Nanobody variants against a Sphingobacterium DUF4905 protein

The starting design was a 125-residue nanobody that sat against its target, a DUF4905 domain-containing protein from Sphingobacterium, mainly through CDR3. All structures and outcomes described here were computed, and no affinity was measured.

Target sequence: MNTFAMSKYTISSAFSQTFRFPIWKIEVDEHSKLLAIECRDPETTLPYITVMGFDGTIKLDHYLLPEKEWTLAAIQKEVVVLRKVSENSPVSPGVWVLNHEIPNTDFLFHQYQYIGILNGYIQIRPQHITSGFEQYFSLVSNQISTRIDSEIKPFDNNIVFPLEFNGQKPVFLLHYKNEDLWISKSGPNFLWSFHEKQDEKYNIRLLISNKNEILDEAMIIRNLELKLVQIYFQIGCQIFLLTHNKREFVSYLV

Starting nanobody: AVQLQASGGGFVQPGGSLRLSCAASGFTSNNYVIGWFRQAPGKEREFVSAIYWNSKSVYYADSVKGRFTISRDNSKNTVYLQMNSLRAEDTATYYCAAFSGFLVALPHFSYYQYWGQGTQVTVSS

This is the structural model for those sequences.
């Protein structure tokens, strides 16, 4: 039973945040309810990391990274994982374990490449090795080992994207003048979203329905200069949207 | 582990067509982008096209828009690049690449985490 959305069928704002620079990447820890957000200064290309809660609370604010080659790889609890990229090489060594709660407790591994993230571990590989020879950095002990318990699973999030709806439009939607229609679910209900053109700009309308009728609706974004190619991503009963200029990040409880 | 295998390159005359394939495996979620890049000798890799694995969202570089079509076949875990109306400037090694994350089919190659081996495309009369 969802305890904070018990007002049922109400679309309500969770947060609206404007970023100084365009957002380039978002990573999620749905269990800790955290977002790691990579923005980049268009002039310097240097990355900035923000960590925020699903409620909009800022945990790490606009943290500048020293080189443009660092990029966000993952977040798990108090740790943001960064990896290096290169213009001329598909694989660059460099793994940075950044603690967003306690300053100056970072780990930096110049001779390893990032492979993936597991529950409680970062999977890494020594530089110059293209396959196998994985090693594991424990997020608890801060030690590297060559083996882990076979029961350790990948760190996963249940993230849903709305799908373009190509079926017969439900009767309760027929009066809307939409050019596109997108569908997902929130618990037992359907979520419908589409662009509405108004005065040479676009709004995004969101509706919650059951099989037969609209239960609630809202205009969740107004005055977009351009249609969004991907309207939102969804985690549980919460949706997250980024405007076309990548600087306004908005979330609703659904 | 994620692995990408590009194939389908070859020689073709100007105005001709080729179809490139990128076989993908090892992804643990449906939240990733697969894209094509190309690199001519002495030049930086440049973005060609990208597609989200589980949506209809596709992106093209201006230089190929209208001539190239990216698509996917989920049953074969394969992304295709149909290249029509080929020109001499399309000559390059073509790479497929992927990244996992939420936002933006970014055209800059530095955001792509996984890379396949290249396949050569040569357009010459």
């Amino acid at each position: 039973m969802n305890t904070f959305a018990m007002s049922k069928y109400t679309i309500s704002s969770a947060f609206s945040q404007t970023f100084r620079f365009p957002i380039w990447k978002i990573e999620v820890d749905e269990h800790s309810k955290l977002l790691a957000i990579e923005c980049r200064d268009p002039e310097t290309t240097l990355p900035y990391i923000t960590v925020m809660g699903f409620d909009g609370t800022i945990k790490l604010d606009h943290y500048l990274l020293p080189e443009k080659e660092w990029t966000l790889a993952a977040i798990q609890k108090e740790v943001v994982v960064l990896r290096k990229v290169s213009e001329n090489s598909p694989v660059s060594p460099g793994v940075w374990v950044l603690n967003h709660e306690i300053p100056n407790t970072d780990f930096l591994f110049h001779q390893y490449q990032y492979i993936g993230i597991l529950n409680g571990y970062i999977q890494i590989r020594p530089q110059h090795i293209t396959s196998g020879f994985e090693q594991y950095f424990s997020l608890v002990s801060n030690q590297i080992s060559t083996r882990i318990d076979s029961e350790i699973k990948p760190f996963d999030n249940n993230i849903v994207f709305p799908l373009e709806f190509n079926g017969q439009k439900p009767v309760f939607l027929l009066h809307y003048k939409n050019e596109d229609l997108w569908i997902s679910k929130s618990g037992p209900n359907f979520l419908w979203s589409f662009h509405e053109k108004q005065d040479e700009k676009y709004n995004i309308r969101l509706l919650i329905s059951n099989k037969n009728e609209i239960l609630d609706e809202a205009m969740i974004i107004r005055n977009l200069e351009l249609k969004l190619v991907q309207i939102y991503f969804q985690i549980g009963c919460q949706i997250f949207l980024l405007t076309h200029n990548k600087r306004e990040f908005v979330s609703y409880l659904v | 582990a994620v692995q990408l295998q590009a194939s389908g390159g070859g020689f073709v005359q100007p105005g001709g067509s080729l179809r490139l394939s990128c076989a993908a495996s090892g992804f643990t979620s449906n939240n990733y982008v697969i894209g094509w890049f190309r690199q001519a000798p002495g030049k930086e890799r440049e973005f060609v096209s990208a597609i989200y694995w589980n949506s209809k969202s596709v992106y093209y570089a201006d230089s190929v828009k209208g001539r190239f079509t990216i698509s996917r076949d989920n049953s074969k875990n394969t992304v295709y690049l149909q290249m029509n109306s080929l020109r001499a400037e399309d000559t390059a090694t073509y790479y497929c690449a992927a990244f996992s994350g939420f936002l933006v089919a970014l055209p800059h190659f530095s955001y792509y985490q996984y890379w396949g081996q290249g396949t050569q495309v040569t357009v010459s009369s």

Numbering is sequential along each chain, with no antibody scheme applied. In CDR3, Phe102 lay on a hydrophobic patch formed by target Ile26, Val28, Ile159, Phe161 and Phe233. Further along the loop, Phe109 rested on target Ser86 and Glu87, Ser110 on target Val85, and Tyr111 on target Trp24. Asn31 in CDR1 met target Phe161, and Tyr52 in CDR2 met target Gln230. From the framework, Trp115 leaned on target Pro90, while Glu44 lay near the like-charged target Glu87.

1. The first design combined F102W and V104F, and predicted binding was reduced. Phe102 had occupied the hydrophobic patch, while Val104, also in CDR3, had only grazed target Ile23, Trp24 and Lys246. Both swaps added bulk, so crowding was a plausible cause, but the model could not place this nanobody reliably enough to show it. The starting design remained the current lead.

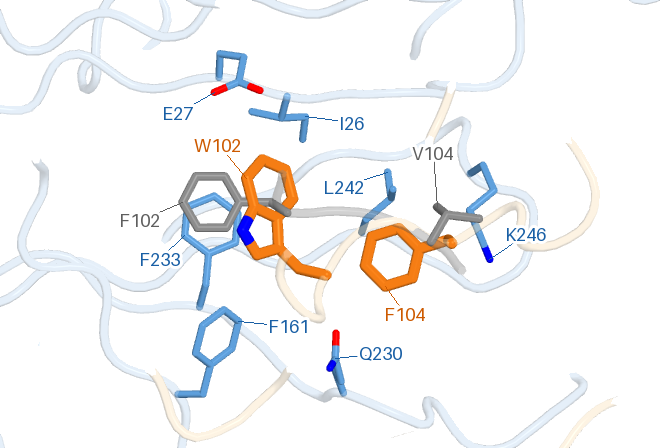
F102W and V104F near target Ile26, Phe161, Phe233 and Lys246, with old side chains in gray, new ones in orange and target residues in blue. Throughout, dashed lines are the polar contacts of just the one model drawn; the text follows the consensus of the predictions, so the two can differ.

2. The CDR3 swaps V104Y, F109R and Q113Y were together disfavored by the calculation. Val104 had made only light contact, as had Gln113 with target Arg83 and Tyr114. An arginine at 109 could in principle have paired with target Glu87, at the cost of the ring that lay there. No dependable pose emerged, leaving the cause unresolved.

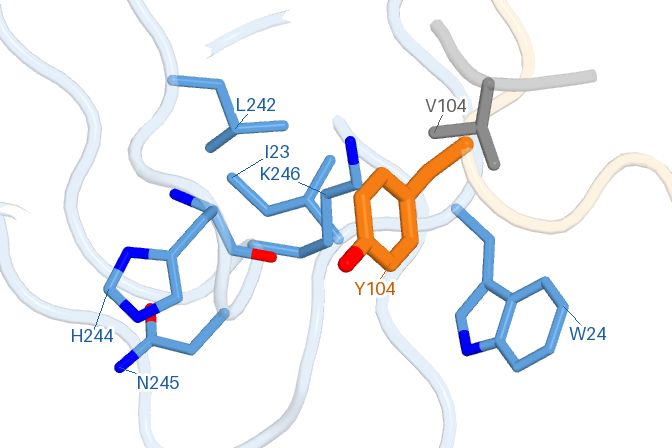
V104Y laid onto the earlier design's pose, beside target Ile23, Trp24, Leu242 and Lys246.

3. With S110I and Y111D, predicted binding was reduced relative to the start. Isoleucine put a branched side chain where the small Ser110 had met target Val85, and aspartate put a charge where Tyr111 had lain against target Trp24. Either could have disturbed this largely nonpolar contact, though the new complex was too uncertain to say.

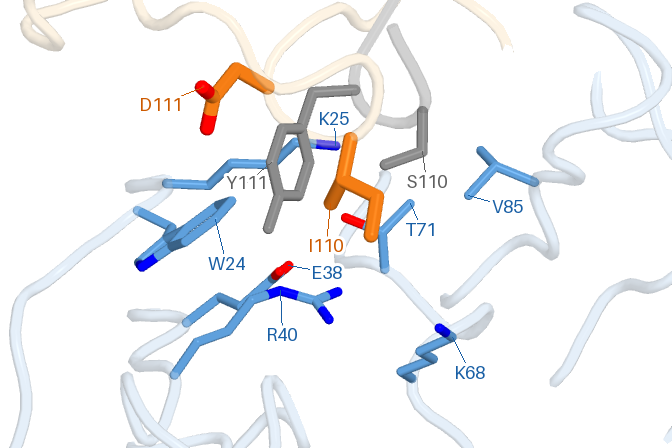
S110I and Y111D with target Trp24, Lys25, Thr71 and Val85.

4. The single CDR3 swap H108L was probably disfavored. His108 had made no consistent contact with the target, and the leucine variant could not be positioned with confidence. The contacts did not explain this result, and histidine was kept.

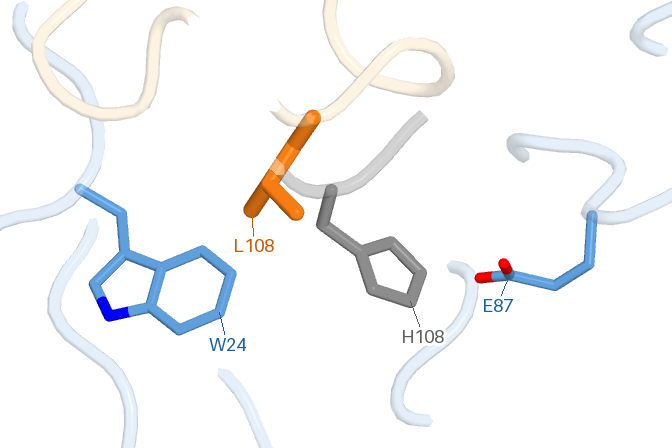
H108L with target Trp24 and Glu87.

5. A design carrying L106W, F109R and Q113L in CDR3 had reduced predicted binding. Leu106 had had no regular partner, Phe109 had covered target Ser86 and Glu87, and Gln113 had brushed target Arg83 and Tyr114. There was no trustworthy new pose to inspect. F109R was shared with design 2, which cast suspicion on the loss of that ring, but both designs also altered position 113.

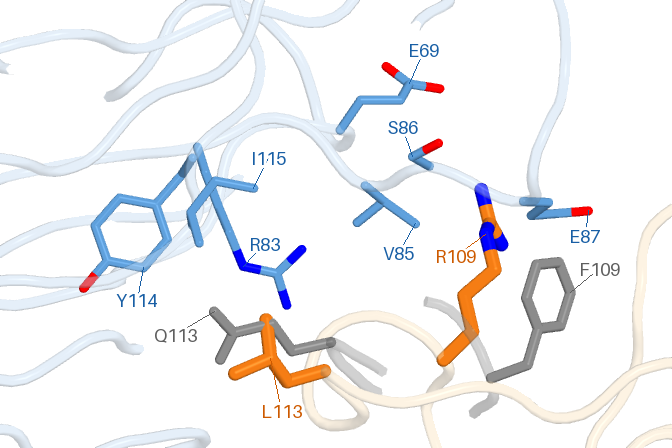
F109R and Q113L among target Arg83, Ser86, Glu87 and Tyr114.

6. Pairing S29Y with Y111M improved predicted binding, and this design became the current lead. Position 29, in CDR1, made no lasting contact as either residue. Where Tyr111 had lain on target Trp24, Met111 lay on target Lys25, perhaps because a flexible nonpolar chain fitted along the lysine's hydrocarbon stem. Elsewhere, binder Arg45, Phe102 and Val104 gained packing against target Ser89, Gln230 and Ile23, respectively. The two swaps were not tested apart, and both were carried forward.

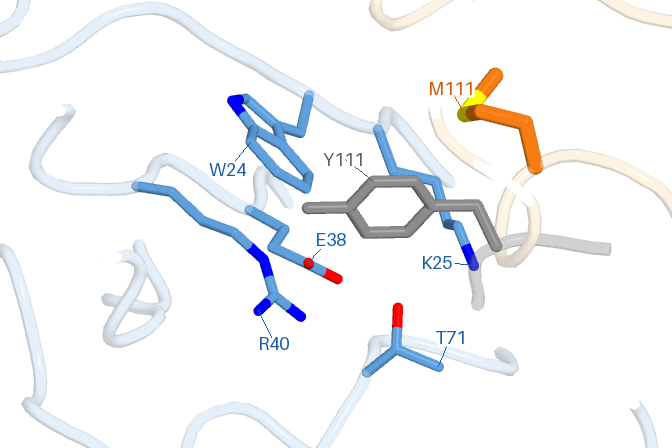
Y111M beside target Trp24, Lys25, Glu38 and Thr71.

7. The calculation strongly disfavored F102N with S110E. In the current lead, Phe102 touched target Phe161, Gln230, Tyr232, Phe233 and Leu242. Ser110 sat against target Thr71 and Val85, and its backbone hydrogen-bonded to target Lys25 and Arg83. The variant had no reliable placement, but burying an amide and a carboxylate against these mostly nonpolar surfaces would probably have been costly.

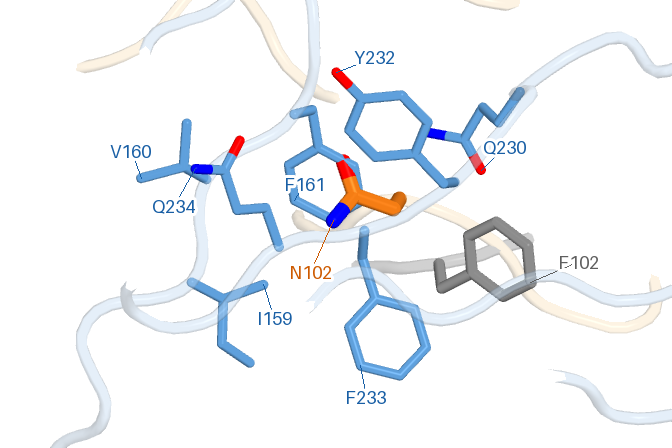
F102N laid onto the earlier design's pose, among target Phe161, Gln230, Tyr232 and Phe233.

8. S100R, in CDR3, left predicted binding essentially unchanged. Ser100 had had no stable contact, whereas the arginine reached target Asp156 and formed a salt bridge. Such pairs often repay little more than the cost of shedding water and ordering a long side chain, which may have been the case here. The swap was not retained.

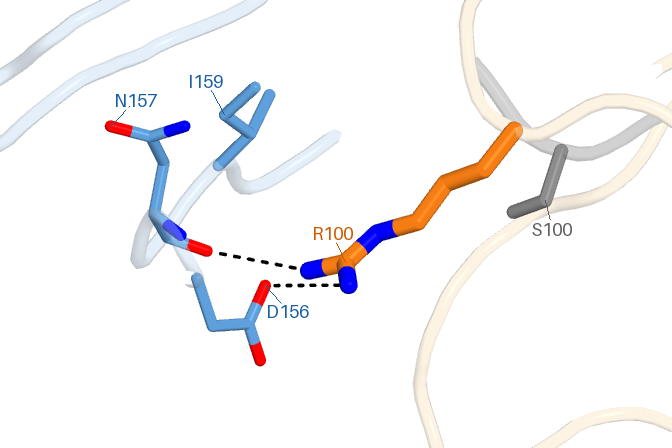
S100R with target Asp156, Asn157 and Ile159.

9. When A105I and M111W were introduced together, predicted binding was greatly reduced. In CDR3, Ala105 had rested on target Trp24, and Met111 on the adjacent target Lys25. Enlarging both residues against one short stretch of strand may have prevented the loop from seating, although no credible pose was available to confirm it.

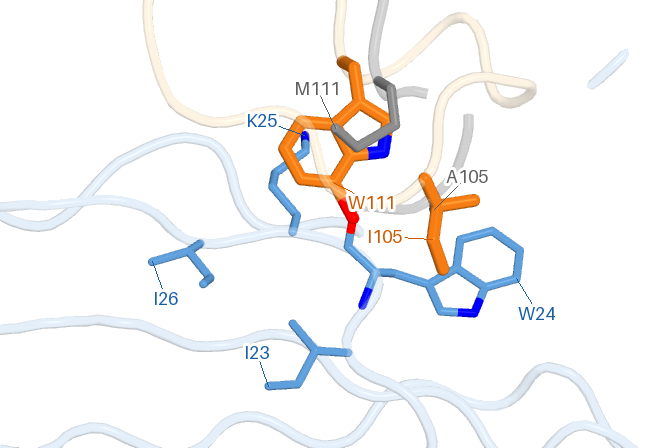
A105I and M111W along target Ile23, Trp24, Lys25 and Ile26.

10. Y52L with V104I made little difference to predicted binding. Leu52 gave up the tyrosine's contacts with target Val229 and Gln230. Ile104 kept target Ile23, Trp24 and Leu242, lost Lys246, and added Lys25 and Ile26. Binder Trp53 and Leu103 also picked up target Phe161 and Gln230, respectively, and Ser110 hydrogen-bonded to target Trp24. Gains and losses may have cancelled, and design 6 stayed the current lead.

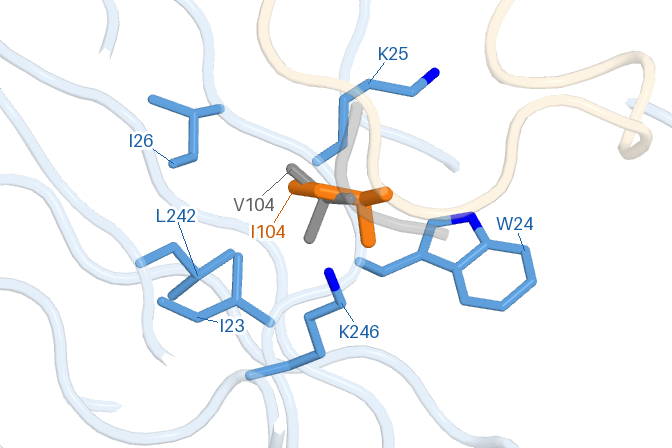
V104I surrounded by target Ile23, Trp24, Lys25, Ile26, Leu242 and Lys246.

11. S110G alone greatly improved predicted binding and was carried forward. Glycine kept the backbone hydrogen bond to target Arg83, but lost the one to target Lys25 and the packing on target Thr71 and Val85. The nanobody also shifted. Its Asn31 moved from target Phe161 to Ile159, its Tyr52 and Asn54 settled onto target Phe161, and its Glu44 drew away from target Glu87. Since position 110 itself lost contacts, the benefit probably came from this reseating, including relief of the repulsion between the glutamates.

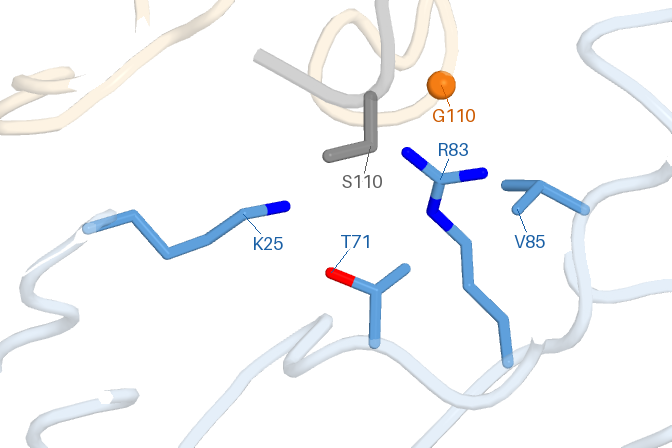
S110G with target Lys25, Thr71, Arg83 and Val85.

12. Adding S100R and M111L to the current lead sharply reduced predicted binding. Ser100 had only skimmed target Glu27, while Arg100 bridged to target Asp156 and hydrogen-bonded to the backbone of target Asn157. Leu111 kept the methionine's packing on target Trp24 and Lys25 and added Thr71, but lost its backbone hydrogen bond to target Arg83. Binder Glu44 also returned to the vicinity of target Glu87. The branched leucine was the likelier cause, since S100R had been neutral alone, though that was before the pose shifted.

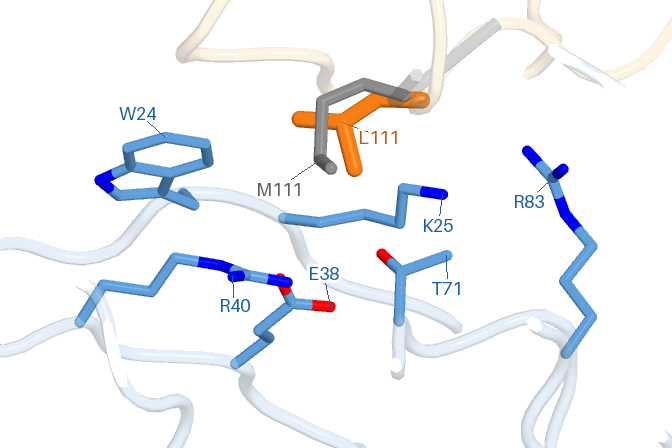
M111L with target Trp24, Lys25, Thr71 and Arg83.

13. The CDR3 combination F99G, F102V and G110S was favored by the calculation and became the current lead. Gly99 lost the phenylalanine's contacts with target Lys25 and Glu27. Val102 no longer reached target Phe161, but kept the packing on target Ile26 and Phe233 and the main-chain hydrogen bond with Ile26. The restored Ser110 regained target Val85 and still bonded through its backbone to target Arg83. Binder Asn30 gained a hydrogen bond to target Asn158, and Phe109 gained packing on target Ser86, while backbone bonds from Met111 to target Lys25 and Arg83, and from Tyr112 to target Arg83, disappeared. Valine's preference for extended backbones may have suited pairing with the target strand, but no swap could be credited individually. Glycine at 110 was evidently dispensable in this setting.

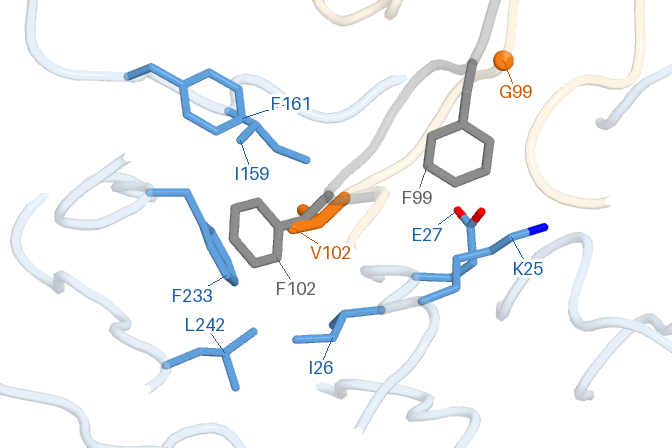
F99G and F102V near target Lys25, Ile26, Glu27, Phe161 and Phe233.

14. Y52I together with A105P was heavily disfavored. Ile52 still touched target Phe161 and added Gln230. Ala105 had both lain against target Trp24 and hydrogen-bonded to its backbone, and Pro105 did neither. Proline has no amide hydrogen and restricts the backbone, so it plausibly broke the strand pairing. Consistent with that, Val102 lost its main-chain bond to target Ile26, and Val104 left target Ile23. The bond from Asn30 to target Asn158 also went, although binder Arg45 gained contact with target Pro90.

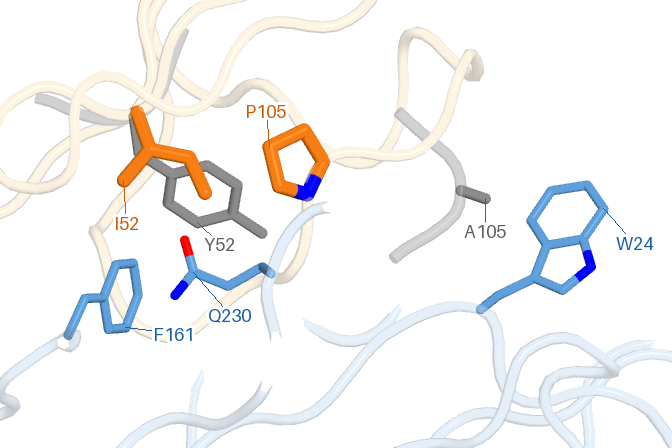
Y52I and A105P with target Trp24, Phe161 and Gln230.

15. With V104E, H108V and S110M, predicted binding fell far below that of the current lead. Val104 had nestled among target Ile23, Trp24, Leu242 and Lys246 and paired with the Trp24 backbone. Glu104 held none of these contacts, suggesting that the site suited a carboxylate poorly despite the nearby lysine. Val108 lost the contact that histidine had by then made with target Trp24, while Met110 stayed on target Val85. The pose shifted, bringing binder Arg45 onto target Pro90 and binder Leu106 onto target Trp24, but the hydrogen bonds from binder Asn30, Val102 and Ala105 were lost.

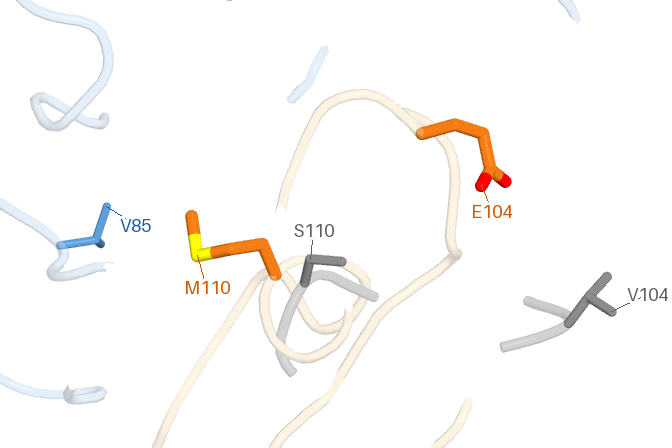
S110M and V104E with target Val85, the old binder laid onto the new pose.

Design 13 was the best overall, with a confidently modelled interface and much better predicted binding than the start. It differed from the start by S29Y, F99G, F102V and Y111M, position 110 having returned to serine.

Final nanobody: AVQLQASGGGFVQPGGSLRLSCAASGFTYNNYVIGWFRQAPGKEREFVSAIYWNSKSVYYADSVKGRFTISRDNSKNTVYLQMNSLRAEDTATYYCAAGSGVLVALPHFSMYQYWGQGTQVTVSS

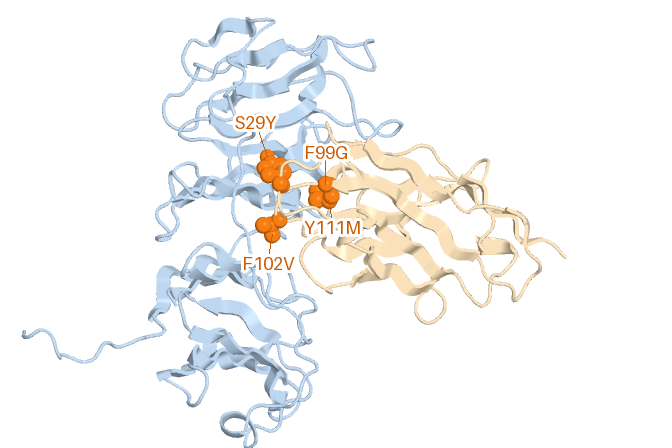
The whole final complex, with the target in pale blue, the binder in pale orange and side chains that differ from the start as orange spheres.

Against this target, the predictions favored a CDR3 that paired its backbone with the strand carrying target Trp24 and Ile26, through binder positions 102, 104 and 105. Compact nonpolar side chains suited that stretch: valine at 102 against target Ile26 and Phe233, valine or perhaps isoleucine at 104 against target Ile23 and Leu242, and alanine at 105 against target Trp24. Further along, the favored designs had histidine at 108, phenylalanine at 109 by target Ser86 and Glu87, serine or glycine at 110 with its backbone bonded to target Arg83, and a flexible methionine at 111 by target Trp24 and Lys25.

Around that core in the best model, binder residues 28 to 31 followed the target loop from Pro154 to Ile159. Binder Tyr52 covered target Phe161, the small polar Ser55 and Ser57 hydrogen-bonded to target Gln230, and framework Trp115 rested on target Pro90.

The predictions disfavored designs with tryptophan or asparagine at 102, an aromatic or acidic residue at 104, isoleucine or proline at 105, arginine at 109, larger residues at 110, or aspartate, leucine or tryptophan at 111. Those warnings came from combined swaps, so each remained tentative. Keeping binder Glu44 away from target Glu87 appeared helpful, whereas an added salt bridge to target Asp156 brought no predicted gain.